The target is large ribosomal subunit protein eL30.

Target sequence: MDINRELRSAIGTGNVQLGTSQCREAVAAGKAKLVLLARNCPAAAVEDIERGEVPVYHFDGTNADLGIACGKPFGISAVTILDGGNSEILGLCATL

Starting nanobody, numbered sequentially along the chain: DVQLVESGGGLVQPGGSLRLSCAASGFGFSTTNAGWFRQAPGKEREFIGAIRRTDARTYYAVSEKGRFTISRDNSKNTLYLQMNSLRPEDTAVYYCAALAEYLWSRAAKFYAYWGQGTLVTVSS

A model of the two together, with the target as the first chain:
Amino acid sequence: MDINRELRSAIGTGNVQLGTSQCREAVAAGKAKLVLLARNCPAAAVEDIERGEVPVYHFDGTNADLGIACGKPFGISAVTILDGGNSEILGLCATL
Amino acid sequence: DVQLVESGGGLVQPGGSLRLSCAASGFGFSTTNAGWFRQAPGKEREFIGAIRRTDARTYYAVSEKGRFTISRDNSKNTLYLQMNSLRPEDTAVYYCAALAEYLWSRAAKFYAYWGQGTLVTVSS
Repeated sequence: MDINRELRSAIGTGNVQLGTSQCREAVAAGKAKLVLLARNCPAAAVEDIERGEVPVYHFDGTNADLGIACGKPFGISAVTILDGGNSEILGLCATL
Repeated sequence: DVQLVESGGGLVQPGGSLRLSCAASGFGFSTTNAGWFRQAPGKEREFIGAIRRTDARTYYAVSEKGRFTISRDNSKNTLYLQMNSLRPEDTAVYYCAALAEYLWSRAAKFYAYWGQGTLVTVSS
């Protein structure tokens, strides 16, 4: 799976929230299907998000790398997938 | 092939202690997040706690804080659950489980690998 391509597809065709504040809101509302966290996501945010039942994918890159993966000119610490649209991004949390 | 094999279950008196073990083959506990669940008769599978692959930091369900301790020994590729101050309501089948690479979750449905379970009975 090309995570950059699938993230950009989810953003374009699905419902994706960017940032830790929007992530916490979506998780609390029970709408988050998957969360991707940058390697340097602040520890307090990681702990809050991991306390819930939503699956968390630990992205192999910094917030700068995750921003690039999303096609954005700014760093992104958290990406929340509410609807994958035409992407295969939810395959990251599919069970065997 | 990935396998998880629990051992150490049995009959224990209230107030007693028990240490469960989970031996892994086909992968190492240093490479994936893993944890323990339990299922009492007629109940849904319940998260007990998990250990992070990278730094061995542990996370527990609030109800189990202070009585249960998760640890691992990478040289033996074994995950442990130390249970203290056991009560009859701790009677359950205890499962070791592991997540797919890079994944974290407290929800059983996202765990990719499961052991067969080991029965713990707390009774006088």

All structures and binding effects described here are computed, and none has been tested experimentally.

## Trial 1: positions 105 and 107

The binder's CDR3 loop receives two mutations: S to F at position 105 and A to L at position 107. S105 hydrogen-bonds to the backbone of target E53 and rests against target P55, while A107 touches E53.

Predicted affinity decreases sharply, so the starting design stays. The variant cannot be placed reliably on the target. Larger side chains may crowd this target loop, but either mutation could be responsible.

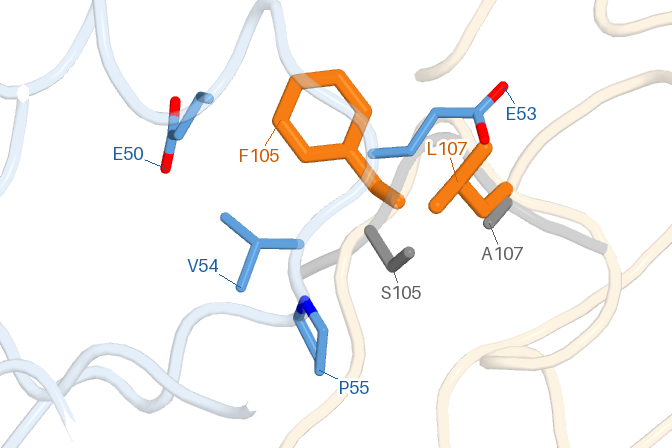
S to F at 105 and A to L at 107, overlaid on the earlier pose near target E53 and P55, with old side chains gray, new ones orange and target residues blue. Dashes in these pictures mark polar contacts in a single prediction; the discussion ignores those that don't recur across predictions.

## Trial 2: positions 56 and 112

The mutations are A to D at position 56 in CDR2 and A to K at position 112 in CDR3. Neither alanine contacts the target consistently.

Computed binding goes up, and both mutations are kept. Binder D56 still has no stable partner, and K112 only grazes target T95, so the contacts do not explain the gain.

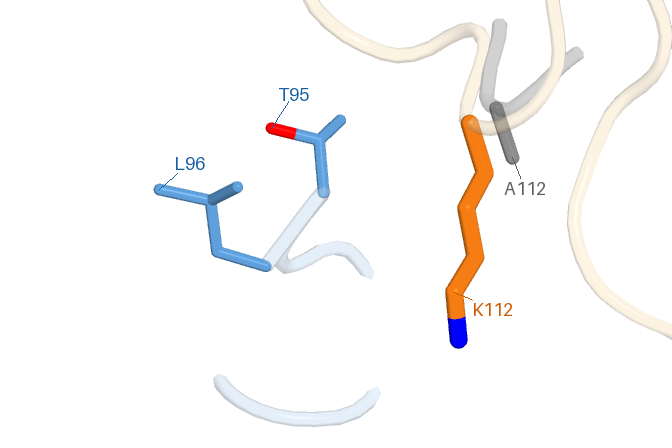
A to K at 112, with target T95 and L96.

## Trial 3: position 102

Next comes Y to R at position 102 in CDR3. The tyrosine lies against Y57 on a target strand and shares a backbone hydrogen bond with neighboring H58.

The variant is a better predicted binder and becomes the best design so far. R102 keeps both contacts, adds another hydrogen bond to the H58 backbone, and forms a salt bridge with target D60. A long, positive side chain probably suits this site because it can lie along the aromatic ring and end near the acid.

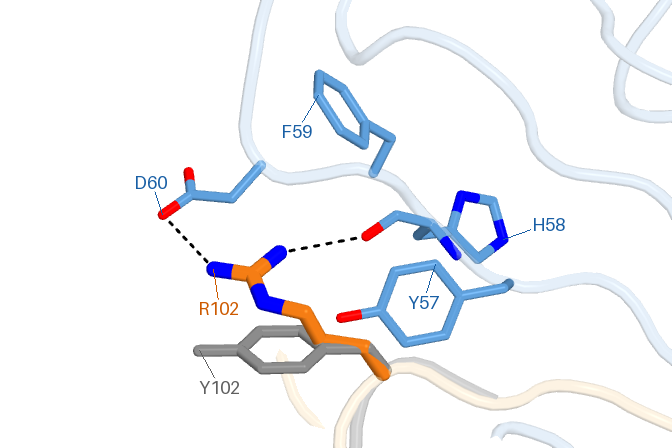
Y to R at 102, with target Y57, H58 and D60.

## Trial 4: positions 102 and 112

This trial combines R to T at position 102 with K to N at position 112. R102 engages target Y57, H58 and D60, whereas K112 just brushes target T95.

The predicted effect is strongly negative, and both mutations are dropped. No dependable binding pose emerges. Losing arginine's reach and charge is a plausible cause, though the two changes are not separated.

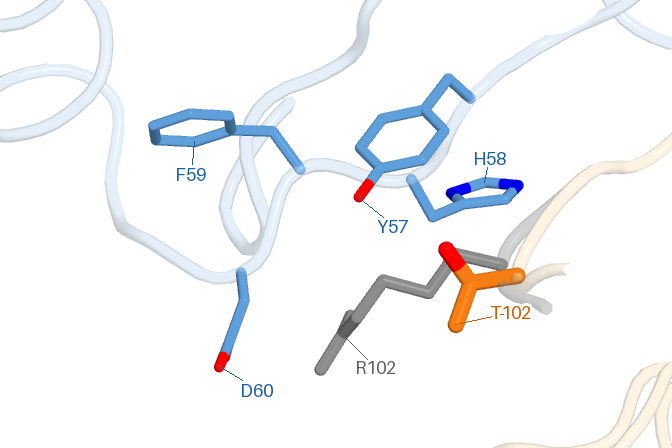
R to T at 102, with target Y57, H58 and D60.

## Trial 5: positions 52 and 59

CDR2 changes by R to Y at position 52 and Y to Q at position 59. R52 forms a salt bridge with E50 on a target helix, which Y59 touches only lightly.

The pair outperforms the best design so far in silico and is carried forward. Y52 hydrogen-bonds to target E50 and sits against both it and target H58, while Q59 hydrogen-bonds to the E50 backbone. The E50 salt bridge is gone, as is one between binder R57 and target E47. Close fit and hydrogen bonding may outweigh those charge pairs, but neither mutation can be credited alone.

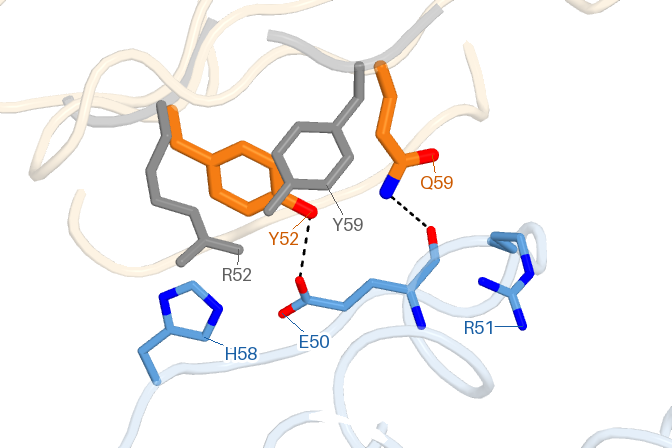
R to Y at 52 and Y to Q at 59, with target E50, R51 and H58.

## Trial 6: positions 102 and 104

Here R to G at position 102 accompanies W to F at position 104, also in CDR3. R102 contacts target Y57, H58 and D60. W104 leans on target E50, hydrogen-bonds to its backbone, and pairs backbone to backbone with target V56.

Computed binding goes down steeply, and the variant is discarded. G102 retains only the backbone pairing with H58. F104 keeps tryptophan's other contacts but loses the bond to E50, and binder Q59 loses its bond there too. Glycine has no side chain and phenylalanine no ring NH, so both mutations may contribute.

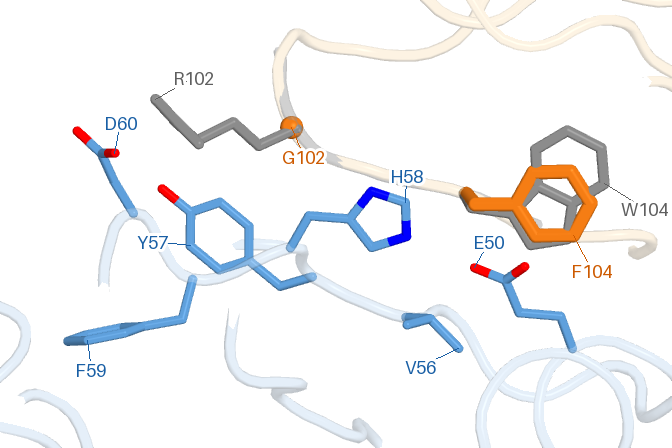
R to G at 102 and W to F at 104, with target E50, V56, H58 and D60.

## Trial 7: positions 52 and 106

The mutations are Y to F at position 52 and, in CDR3, R to F at position 106. Y52 contacts target E50 and H58, while R106 runs alongside target R51 and hydrogen-bonds to its backbone.

This is a much poorer predicted binder, so neither is kept. F52 touches target E50 and F106 touches target R51 and G52, but neither makes a hydrogen bond. Binder Q59 also loses its bond to E50. Nonpolar contact seems a poor substitute for hydrogen bonds on this helix.

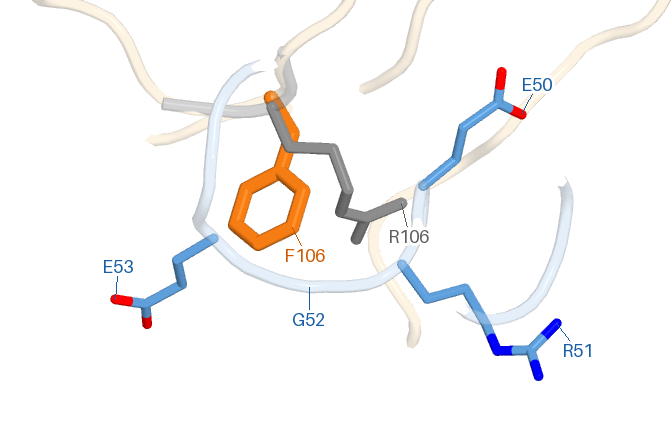
R to F at 106, with target R51 and G52.

## Trial 8: positions 106 and 111

Within CDR3, R to Y at position 106 is paired with Y to F at position 111. R106 bonds to the backbone of target R51, and Y111 skims target T95.

Predicted affinity decreases greatly, and the pair is rejected. Y106 still touches R51 but without the hydrogen bond, and binder Q59 loses its bond to target E50. Since F111 keeps the same faint contact, position 106 is the likelier cause, although it is not isolated.

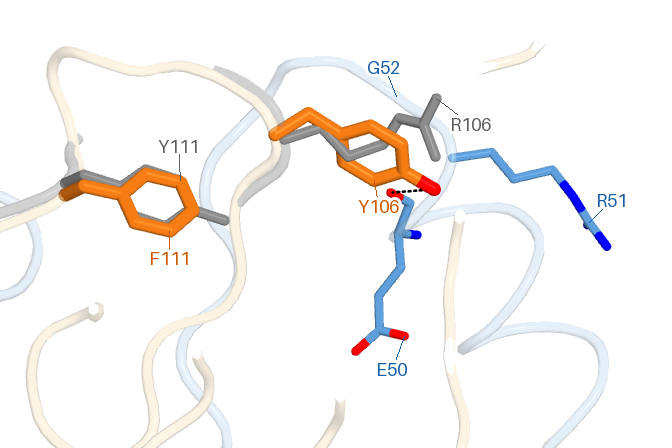
R to Y at 106 and Y to F at 111, with target E50, R51 and G52.

## Trial 9: position 104

The single mutation is W to V at position 104. Tryptophan lies against target E50 and hydrogen-bonds to the backbones of target E50 and V56.

Valine underperforms by a wide margin in silico, so W104 stays. V104 keeps the V56 pairing and touches target E50 and H58, but the bond to E50 disappears. A small, branched side chain probably cannot replace either the broad ring or its NH donor.

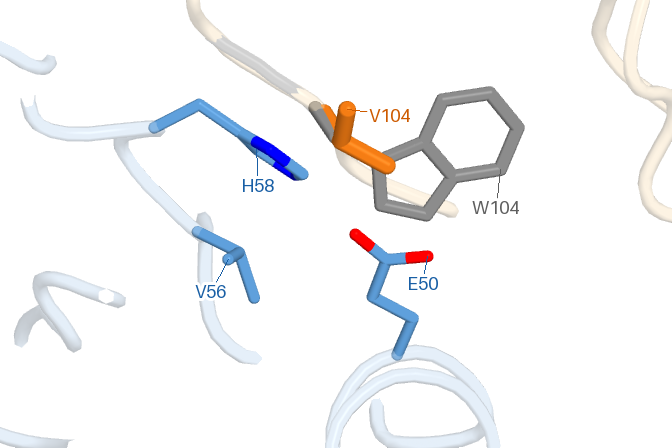
W to V at 104, with target E50, V56 and H58.

## Trial 10: position 104

Now the mutation is W to M at position 104, replacing the same ring beside target E50 and V56.

The predicted effect is negative, and tryptophan is retained. M104 preserves the E50 contact and V56 pairing, but not the bond to the E50 backbone. Binder Q59 and R106 also lose their hydrogen bonds to the helix. Methionine costs less than valine, perhaps because its longer chain fills more of the vacated space.

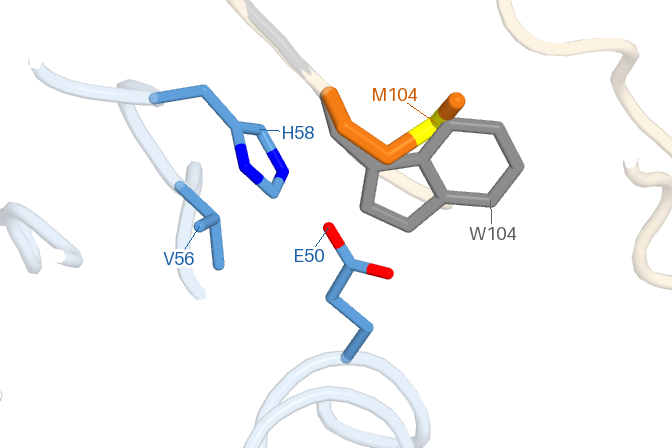
W to M at 104, with target E50, V56 and H58.

## Trial 11: position 102

This trial makes R to K at position 102. Arginine contacts target Y57 and H58 and forms the salt bridge with target D60.

Computed binding is about unchanged, and R102 remains. K102 keeps the Y57 contact and H58 backbone pairing, without the extra hydrogen bond or the salt bridge. Those bonds therefore look dispensable, and length with positive charge may be what matters.

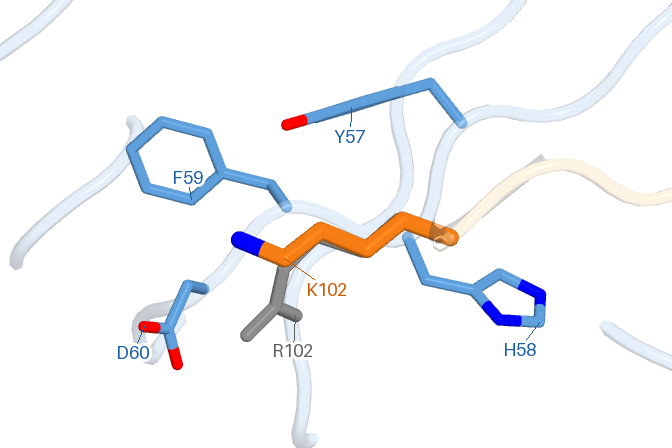
R to K at 102, with target Y57, H58 and D60.

## Trial 12: position 107

The mutation is A to R at position 107, where alanine now makes only marginal contact with target E53.

The predicted effect is roughly neutral, so A107 stays. R107 settles against E53 and forms a salt bridge with it. The cost of ordering a flexible side chain and stripping water from both charges may cancel the attraction.

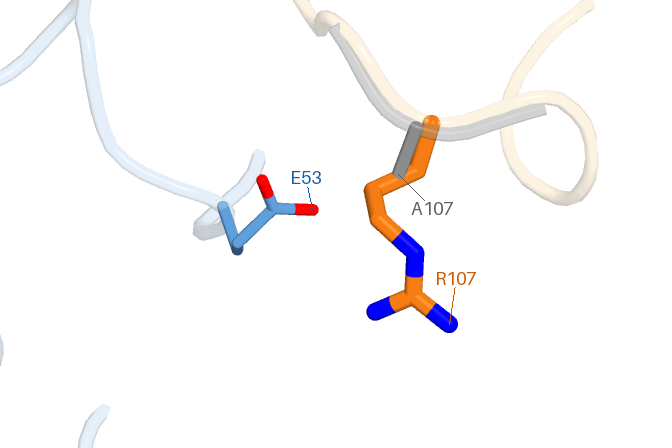
A to R at 107, with target E53.

## Trial 13: positions 52 and 102

Y to R at position 52 comes with R to G at position 102. Y52 contacts target E50 and H58, and R102 contacts target Y57, H58 and D60.

The variant is a far poorer predicted binder and is set aside. Salt bridges return from binder R52 and R57 to target E50 and E47, respectively, while binder Q59 touches E50 without its hydrogen bond. G102 keeps only its backbone pairing. As in trial 6, glycine is a likely liability, but it is not tested alone.

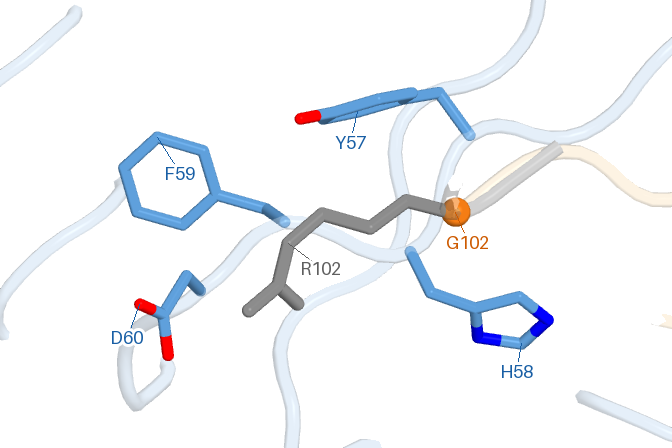
R to G at 102, with target Y57, H58 and D60.

## Trial 14: position 110

Next is F to W at position 110 in CDR3. Phenylalanine rests on target P55 and C93.

Predicted affinity holds about level, and F110 is retained. W110 touches the same residues, while binder S105 trades its P55 contact for a hydrogen bond to the backbone of target E53. This nonpolar patch appears to accept either ring without rewarding the larger one.

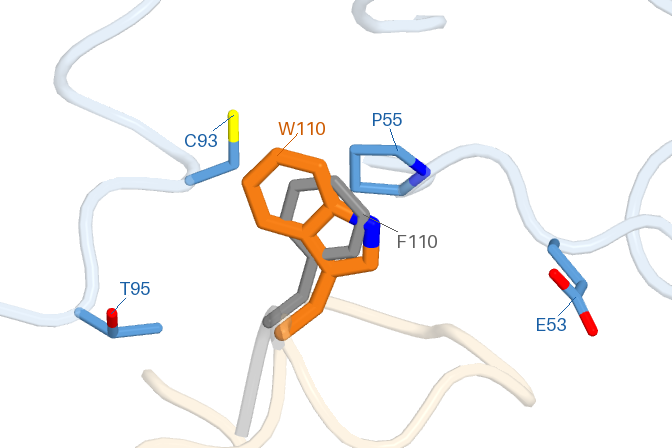
F to W at 110, with target E53, P55 and C93.

## Trial 15: position 103

The mutation is L to F at position 103 in CDR3, where leucine nestles against target Y57 and C93.

Computed binding goes down, so L103 stays. F103 keeps those contacts and also reaches target V56 and L92, while binder S105 again exchanges target P55 for E53. Despite touching more of the target, the rigid ring may crowd the site and shift the loop.

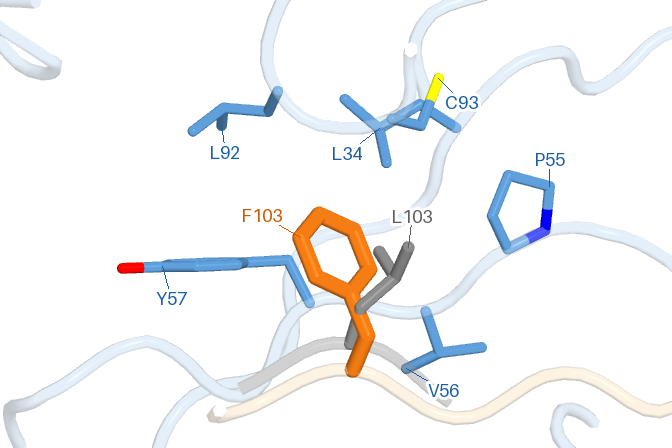
L to F at 103, with target V56, Y57, L92 and C93.

## Trial 16: position 103

L to V at position 103 replaces the same leucine beside target Y57 and C93.

The two perform about equally in silico, and leucine is kept. V103 makes only glancing contact with target V56, Y57 and L92. Together with trial 15, this suggests that the site tolerates a smaller side chain more readily than a bulkier one.

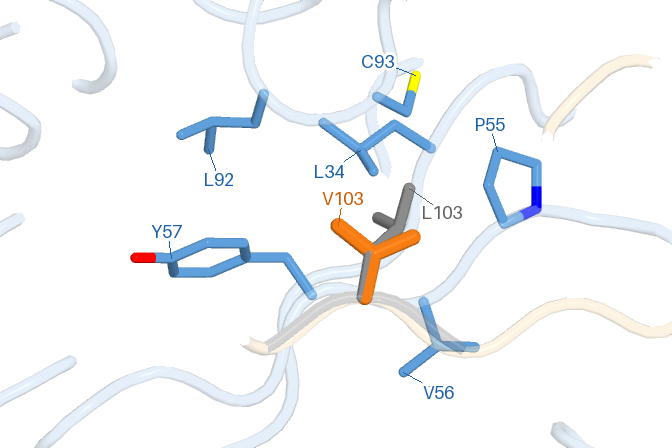
L to V at 103, with target V56, Y57, L92 and C93.

## What the predictions favor

The overall best design comes from trial 5 and is a far better predicted binder than the start. It carries A to D at position 56, A to K at position 112, Y to R at position 102, R to Y at position 52 and Y to Q at position 59.

Final sequence: DVQLVESGGGLVQPGGSLRLSCAASGFGFSTTNAGWFRQAPGKEREFIGAIYRTDDRTQYAVSEKGRFTISRDNSKNTLYLQMNSLRPEDTAVYYCAALAERLWSRAAKFYKYWGQGTLVTVSS

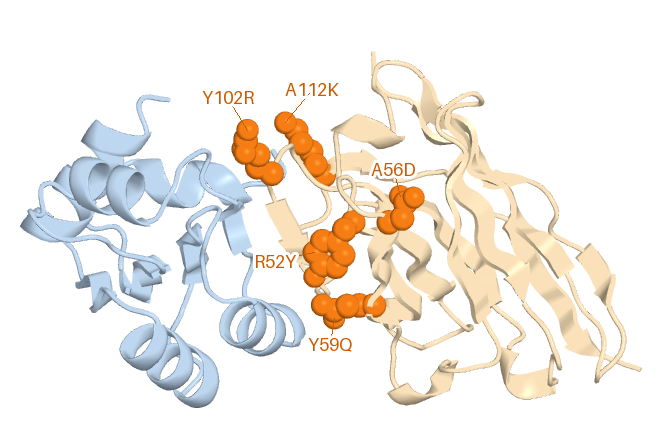
The final complex, with the target pale blue, the binder pale orange and side chains that differ from the start as orange spheres.

The predictions favor a CDR3 whose backbone pairs with the target strand at V56 and H58, through binder positions 104 and 102. Position 104 prefers tryptophan, with its broad ring and hydrogen-bond donor. Position 102 prefers a long, positive side chain, either arginine or lysine.

At target E50 and R51, the favored partners are hydrogen-bond donors: binder Y52, Q59 and R106, although the evidence for each comes from paired mutations. Near target C93, a modest aliphatic residue suits binder position 103, and either phenylalanine or tryptophan suits position 110.

The predictions discourage valine or methionine at 104 and phenylalanine at 103. Less certainly, they also disfavor short residues at 102, aromatic rings at 106, and enlarging 105 and 107 together. An added salt bridge or a wider contact does not by itself increase predicted affinity.